Shaping a nanobody against a DUF3489 protein

The surface this nanobody covers brings together a helix, short stretches of strand and neighbouring loops, mixing hydrophobic side chains with polar and charged ones. It belongs to a DUF3489 domain-containing protein from Rhodobacterales. The structures and binding effects described here, however believable, are computed rather than measured.

Target sequence: MAISTQKRAPRSNAGAGGRITKKDQLIKLLGQKNGADIKAISDKFGWQLHSTRAALSGLRKAGYELDTQKLEGKPARYTILSIPPLAEVQLDAA

Starting nanobody: EVQLVESGGGVVQPGGSLRLSCVASRITSDLYLIAWYRQTPGNQRDWLATINYRGYITYADSVKGRFTVSRDNAKNTVYLQMNSLRPEDTALYYCRDPINDYWGQGTLVTVSS

Folding the sequences together gives this model.
């Protein structure tokens, strides 16, 4: 695995189509109606809790705003409040 | 297939108001996170606001105080209320589902005397 390539303008030569990363899967899970609690996230991905917390921290560092709801006796629940403000305006739709 | 549809654009005088709507063509409760953007010719799309399912909203500084986002979950619809419109608000307005990366086709707002 040799090449450290960088982002390039996307093109129709898309590779195998649709392989999404764990990060993308996490974003989709957190974007659902009530988000997800930390145990549900960990169970879905097969992660230990500390790995799940690290992934959530990584989303915050990437510019996602996450709400954390902590209710007595319940796992912390996370929802997405906002996306990175400069996300992905590279599409030439419209 | 899911498609977002914006509506409510039109021509309005400066100082006027418009309300835009964003609806999914297929209602599955999938409007959990919706963002509004606008674009003028030759420019990138500018982010305006984001609203999540529970109604938490963030706004760009450029529109804070003039634009308000709201949602009606029973109708699976998100609204953008635009007040005190100015000629520089003239643009094509889009809603986006940033989780699934869906965009609407846009609705044109023209602010002109």
């Amino acid at each position: 695995m040799a090449i450290s390539t960088q982002k390039r303008a996307p093109r129709s030569n898309a590779g195998a189509g649709g392989r999404i990363t764990k990060k993308d899967q996490l974003i989709k899970l957190l974007g659902q109606k009530n988000g997800a609690d930390i145990k549900a996230i960990s169970d879905k991905f097969g992660w230990q809790l500390h790995s799940t917390r690290a992934a959530l921290s990584g989303l915050r560092k990437a510019g996602y705003e996450l709400d954390t709801q902590k209710l007595e006796g319940k796992p912390a629940r996370y929802t997405i409040l906002s996306i990175p403000p400069l996300a992905e305006v590279q599409l030439d739709a419209a | 297939e899911v498609q977002l549809v914006e509506s409510g654009g039109g021509v309005v005088q400066p100082g006027g108001s418009l309300r835009l709507s964003c609806v999914a063509s297929r209602i599955t409760s999938d409007l959990y996170l919706i963002a509004w953007y606008r674009q003028t010719p030759g420019n990138q799309r500018d982010w305006l606001a984001t609203i999540n399912y529970r109604g938490y909203i963030t706004y760009a500084d450029s529109v804070k105080g003039r634009f308000t986002v709201s949602r009606d979950n029973a109708k699976n619809t998100v609204y953008l209320q635009m007040n005190s419109l100015r000629p520089e608000d003239t643009a094509l307005y889009y809603c986006r589902d940033p989780i699934n990366d869906y965009w609407g086709q846009g609705t044109l707002v023209t602010v002109s005397s």

Numbering runs sequentially along each chain, without an antibody scheme. Every mutation is in the binder, and each step is compared with the current lead, initially the starting nanobody.

What does Thr50 to Tyr do in CDR2? The variant is inferior by the score. Threonine only grazes the target's Leu81, Ser82 and Ile83, and with tyrosine the complex cannot be modelled reliably. There may be too little room here for a ring.

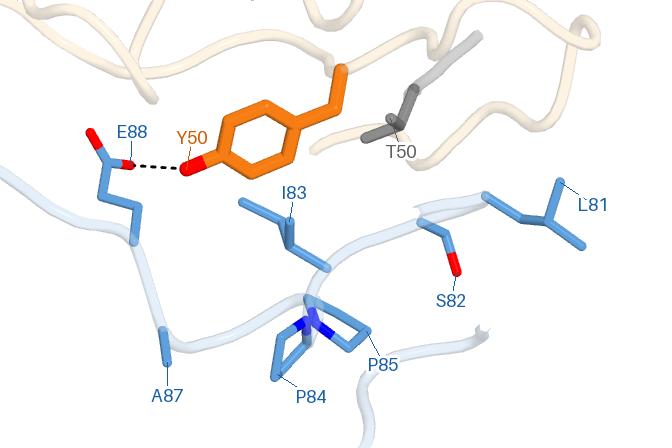
Thr50 to Tyr beside target Leu81, Ser82 and Ile83, with the old side chain gray, the new one orange and the target's residues blue. Only one of the repeated predictions is pictured each time, with dashes for its possible hydrogen bonds; a bond that most other predictions lack is treated as absent in the text.

How does Tyr32 to Asn fare in CDR1? It scores about level with the current lead. Tyrosine rests against the target's Gln32 and Lys33, whereas the shorter asparagine just brushes Gly31 and Lys33 in a shifted pose. The ring seems to contribute little, and the lead is unchanged.

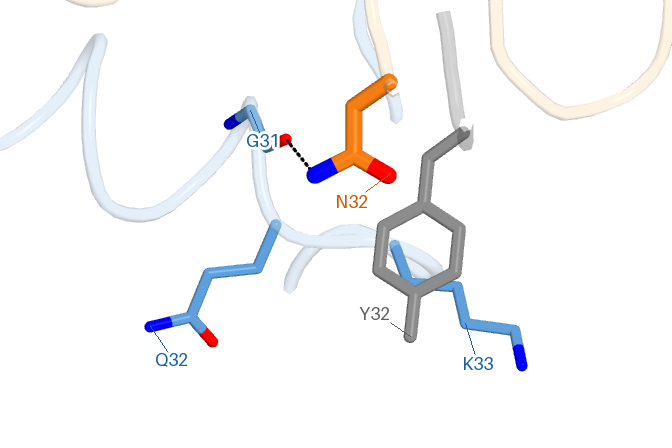
Tyr32 to Asn with target Gly31, Gln32 and Lys33.

What happens with Ile99 to His in CDR3? By the score, it is inferior. Isoleucine lies against Ile27, Lys28 and Gly31 of the target's helix, while histidine leaves the binder's placement uncertain. A flat, polar ring is probably a poor substitute on this largely nonpolar patch.

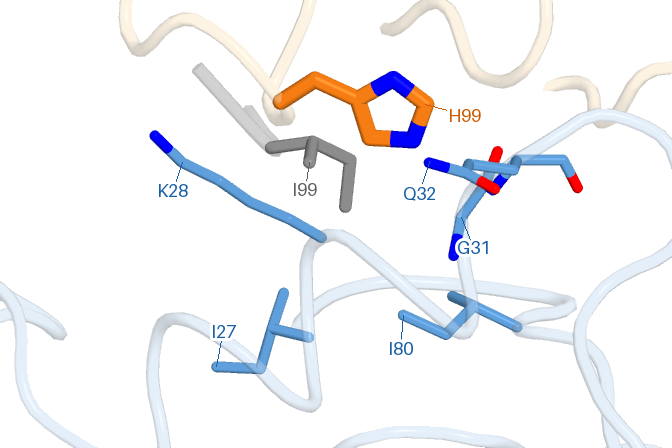
Ile99 to His with target Ile27, Lys28 and Gly31.

What comes of Tyr32 to Thr? The score is essentially unchanged, so the lead stays. Threonine keeps tyrosine's contacts with target Gln32 and Lys33 and adds a hydrogen bond to the backbone of Gly31. Meanwhile, binder Arg54 trades its salt bridge with target Asp67 for a hydrogen bond to Asn34. The gains and the loss may cancel.

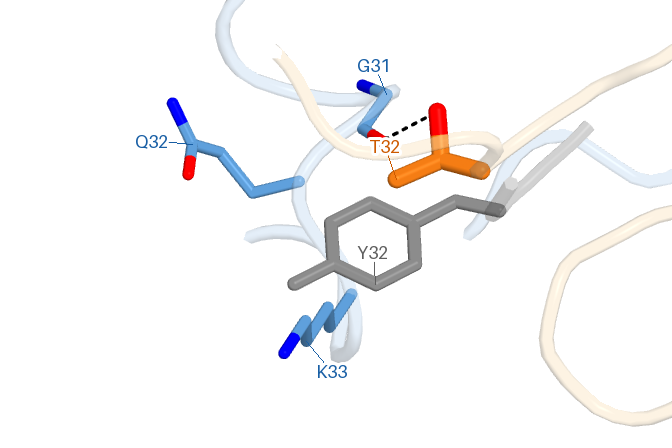
Tyr32 to Thr with target Gly31, Gln32 and Lys33.

How does Ile99 to Tyr compare? It is far inferior by the score. Isoleucine's fit against the target's helix gives way to a complex with no dependable arrangement. Together with the histidine result, this suggests that the spot suits a compact aliphatic side chain better than a ring carrying polar atoms.

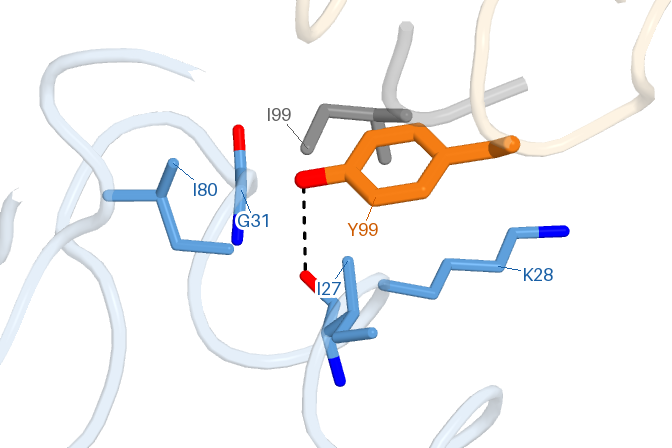
Ile99 to Tyr with target Ile27, Lys28, Gly31 and Ile80.

What follows from combining Tyr32 to Gln, Tyr56 to Met and Ile99 to Gln? The trio is far inferior by the score. The original residues meet the target at Gln32 and Lys33, at Leu81, and along the helix, respectively, but the variant cannot be placed with confidence. Losing Ile99 is a plausible cause, though this step cannot separate the mutations.

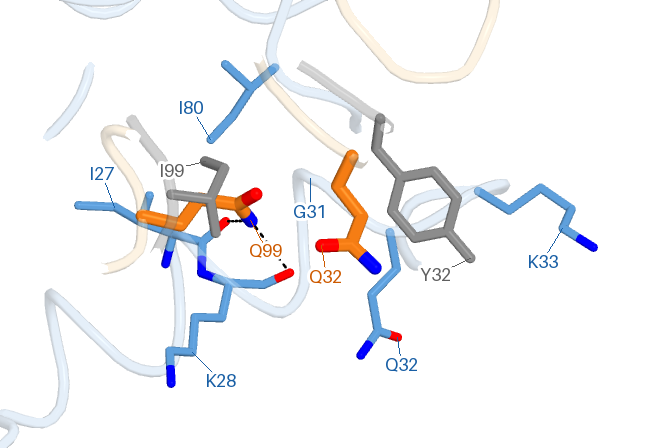
Ile99 to Gln and Tyr32 to Gln with target Ile27, Lys28, Gly31, Gln32 and Lys33.

What is the effect of Pro98 to Tyr in CDR3? The score is much the same, and the mutation is not kept. Proline touches target Ile83, while tyrosine also reaches Ile27 and Tyr64, hydrogen bonding to the latter. As the pose shifts, binder Leu33 gains target Ile83, but binder Arg54 loses its salt bridge. Extra contacts need not mean a better design.

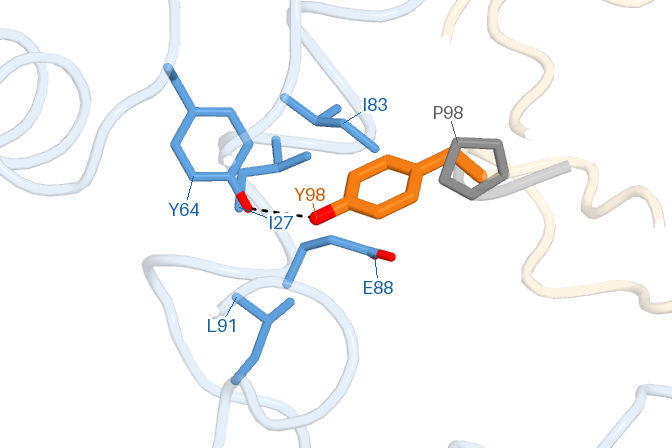
Pro98 to Tyr with target Ile27, Tyr64 and Ile83, the old binder laid onto the new pose.

How do Tyr32 to Glu, Ile57 to Ala and Pro98 to Tyr work together? They roughly tie with the current lead, which remains in place. Glu32 keeps the contacts with target Gln32 and Lys33 and hydrogen bonds to the Lys33 backbone. Tyr98 extends from target Ile83 to Ile27 and Glu88, and position 57 makes no lasting contact in either form. In the shifted pose, binder Asp30 forms a salt bridge with target Lys33, while binder Ile99 gains a backbone hydrogen bond to target Lys28 but leaves Ile27. The interface appears rearranged without net benefit.

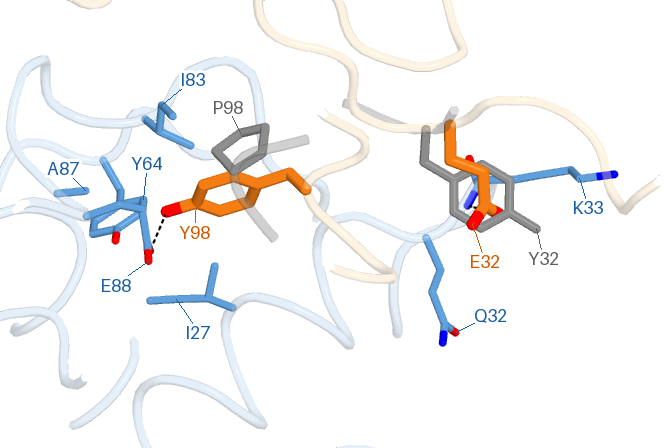
Pro98 to Tyr and Tyr32 to Glu with target Ile27, Gln32, Lys33, Ile83 and Glu88.

What about Tyr32 to Leu, Leu33 to Phe and Arg54 to Asn? This combination is superior by the score and becomes the current lead. Leu32 turns from the target's Lys33 toward Lys28 and Gly31, still touching Gln32. Where Leu33 met target Ile80, Phe33 also spans Gly31 and Ile83, a natural setting for a hydrophobic ring. Asn54 gives up arginine's salt bridge to target Asp67 and hydrogen bond to Thr79, instead lying against Lys33 and bonding to its backbone.

The pose moves too. Binder Tyr37 hydrogen bonds to the backbone of target Leu86, and binder Tyr56 to target Glu65. Binder Arg96 settles against target Leu86, while binder Ile99 leaves Gly31. Better hydrophobic packing may contribute, but no single mutation can claim the gain.

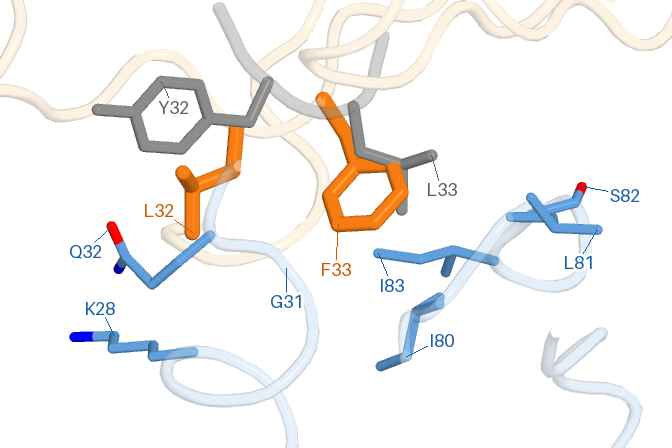
Leu33 to Phe and Tyr32 to Leu with target Lys28, Gly31, Gln32, Ile80 and Ile83.

Where does Leu32 to Gln leave the design? It is inferior by the score. Glutamine still touches target Gly31 and Gln32 and hydrogen bonds to the Gln32 backbone, but it loses Lys28. Although position 32 tolerated polar residues earlier, this pose seems to favor leucine against the lysine's hydrocarbon stem.

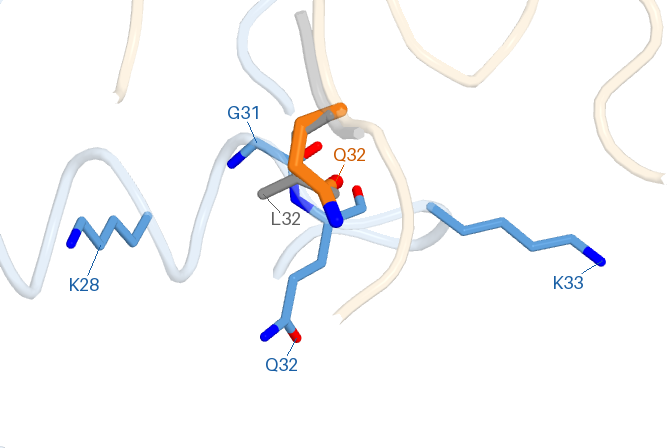
Leu32 to Gln with target Lys28, Gly31 and Gln32.

What does Phe33 to Ile bring? The result is inferior by the score. Isoleucine holds on to target Ile80 and Ile83 but misses Gly31, and as the pose shifts, binder Thr58 loses its hydrogen bond to target Ser82. Hydrophobicity alone appears insufficient without the ring's reach.

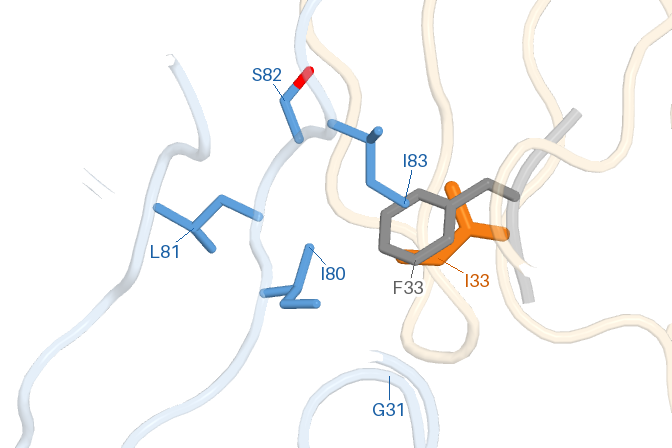
Phe33 to Ile with target Gly31, Ile80 and Ile83.

And Phe33 to Tyr? By the score, this one is far inferior. Phenylalanine nestles among target Gly31, Ile80 and Ile83, yet adding just a hydroxyl leaves no trustworthy model of the complex. The hydroxyl may be crowded, or buried without a hydrogen bonding partner.

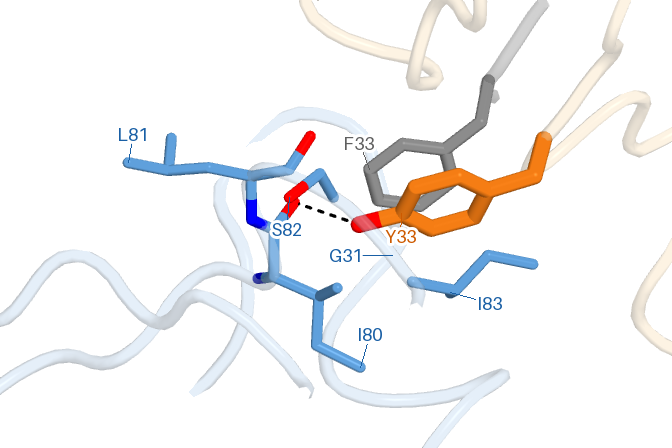
Phe33 to Tyr with target Gly31, Ile80 and Ile83.

How does Tyr53 to Leu turn out in CDR2? It is superior by the score and is carried forward. Tyrosine leans on the target's Lys33, while leucine contacts Gln32 as well. The smaller, branched side chain probably sits more snugly along the carbon portions of these polar loop residues.

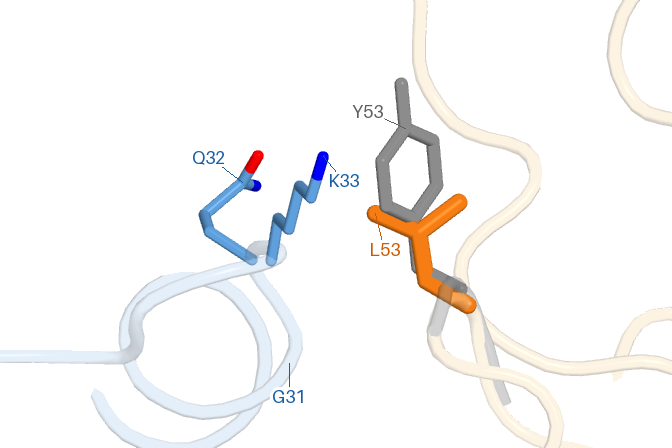
Tyr53 to Leu with target Gln32 and Lys33.

What happens on mutating Phe33 to Asp? The design is far inferior by the score. With the ring gone from target Gly31, Ile80 and Ile83, the prediction settles on no clear binding mode. Aspartate is short and charged, so it likely underfills this nonpolar site while being costly to bury.

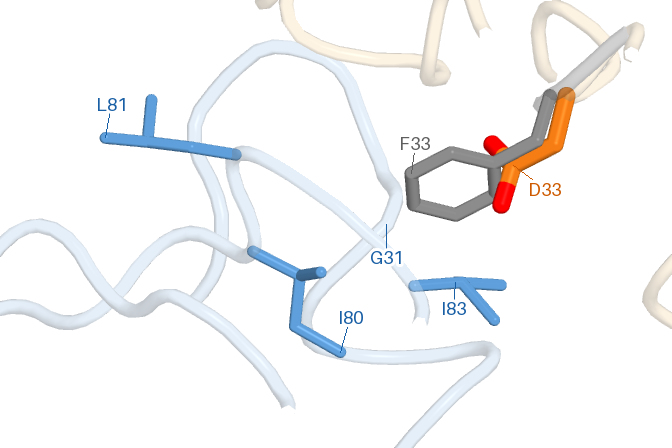
Phe33 to Asp with target Gly31, Ile80 and Ile83, the variant laid onto the earlier design's pose.

What does Arg96 to Phe do in CDR3? It proves superior by the score and joins the current lead. Arg96 began in a salt bridge with target Glu88, but by now it rests against Leu86. Phenylalanine keeps that contact and is arguably a better partner for a leucine. Binder Asp101 also gains contact with target Arg11, perhaps helped by the removal of a nearby positive charge.

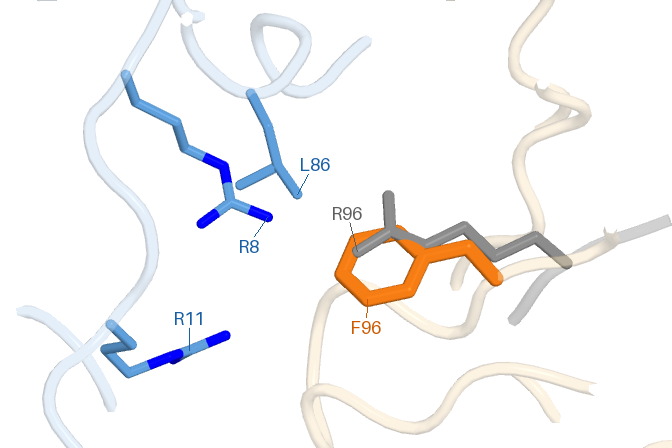
Arg96 to Phe with target Arg8, Arg11 and Leu86.

How do Leu32 to Asn, Asn54 to Lys and Ile99 to Trp fare together? They are far inferior by the score. Asn32 loses target Lys28 and only skims Gly31 and Gln32. Lys54 drops the hydrogen bond to the target's Lys33 backbone, making faint contact with Lys33 and Thr79. Trp99 spreads beyond target Lys28 to Ile27 and Gly31, and its backbone hydrogen bond moves from Arg11 to Lys28. In the shifted pose, binder Leu53 loses target Gln32 and binder Asp101 loses target Arg11. These losses may outweigh tryptophan's wider coverage, but the blame cannot be pinned on one mutation.

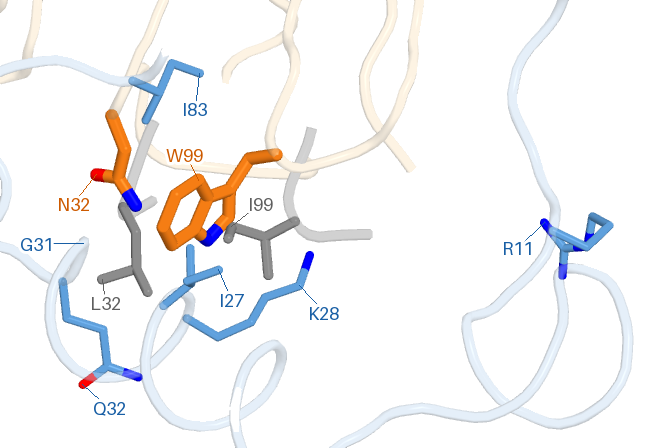
Ile99 to Trp and Leu32 to Asn with target Arg11, Ile27, Lys28, Gly31 and Gln32.

The best design overall carries Tyr32 to Leu, Leu33 to Phe, Tyr53 to Leu, Arg54 to Asn and Arg96 to Phe. It is far superior to the starting nanobody by the score, and its interface is predicted with confidence.

Final nanobody: EVQLVESGGGVVQPGGSLRLSCVASRITSDLLFIAWYRQTPGNQRDWLATINLNGYITYADSVKGRFTVSRDNAKNTVYLQMNSLRPEDTALYYCFDPINDYWGQGTLVTVSS

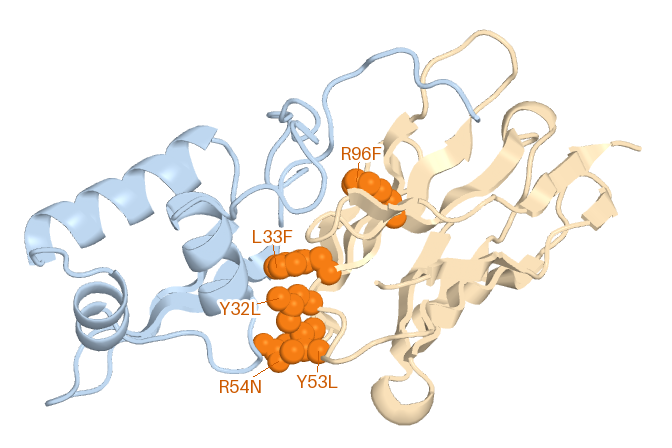
The whole final complex, with the target pale blue, the binder pale orange and side chains that differ from the start as orange spheres.

For this target, the predictions favor well-fitted hydrophobic side chains: phenylalanine at binder position 33 among target Gly31, Ile80 and Ile83, leucine at 32 and isoleucine at 99 against target Lys28, leucine at 53 along target Gln32 and Lys33, and phenylalanine at 96 against target Leu86.

Polar contacts accompany them in the model, though their individual worth is untested. Binder Asn52, Asn54, Tyr37 and Gln39 hydrogen bond to the target backbone at Ile80, Lys33, Leu86 and Leu91, respectively. Binder Tyr56 bonds to target Glu65 and binder Thr58 to target Ser82, while target Arg11 meets the binder's CDR3 backbone and forms a salt bridge with its Asp101.

The predictions argue against a smaller, charged or hydroxyl-bearing replacement for Phe33, histidine or tyrosine at 99, tyrosine at 50, and glutamine in place of Leu32. They give little reason to chase extra hydrogen bonds at the expense of close nonpolar packing.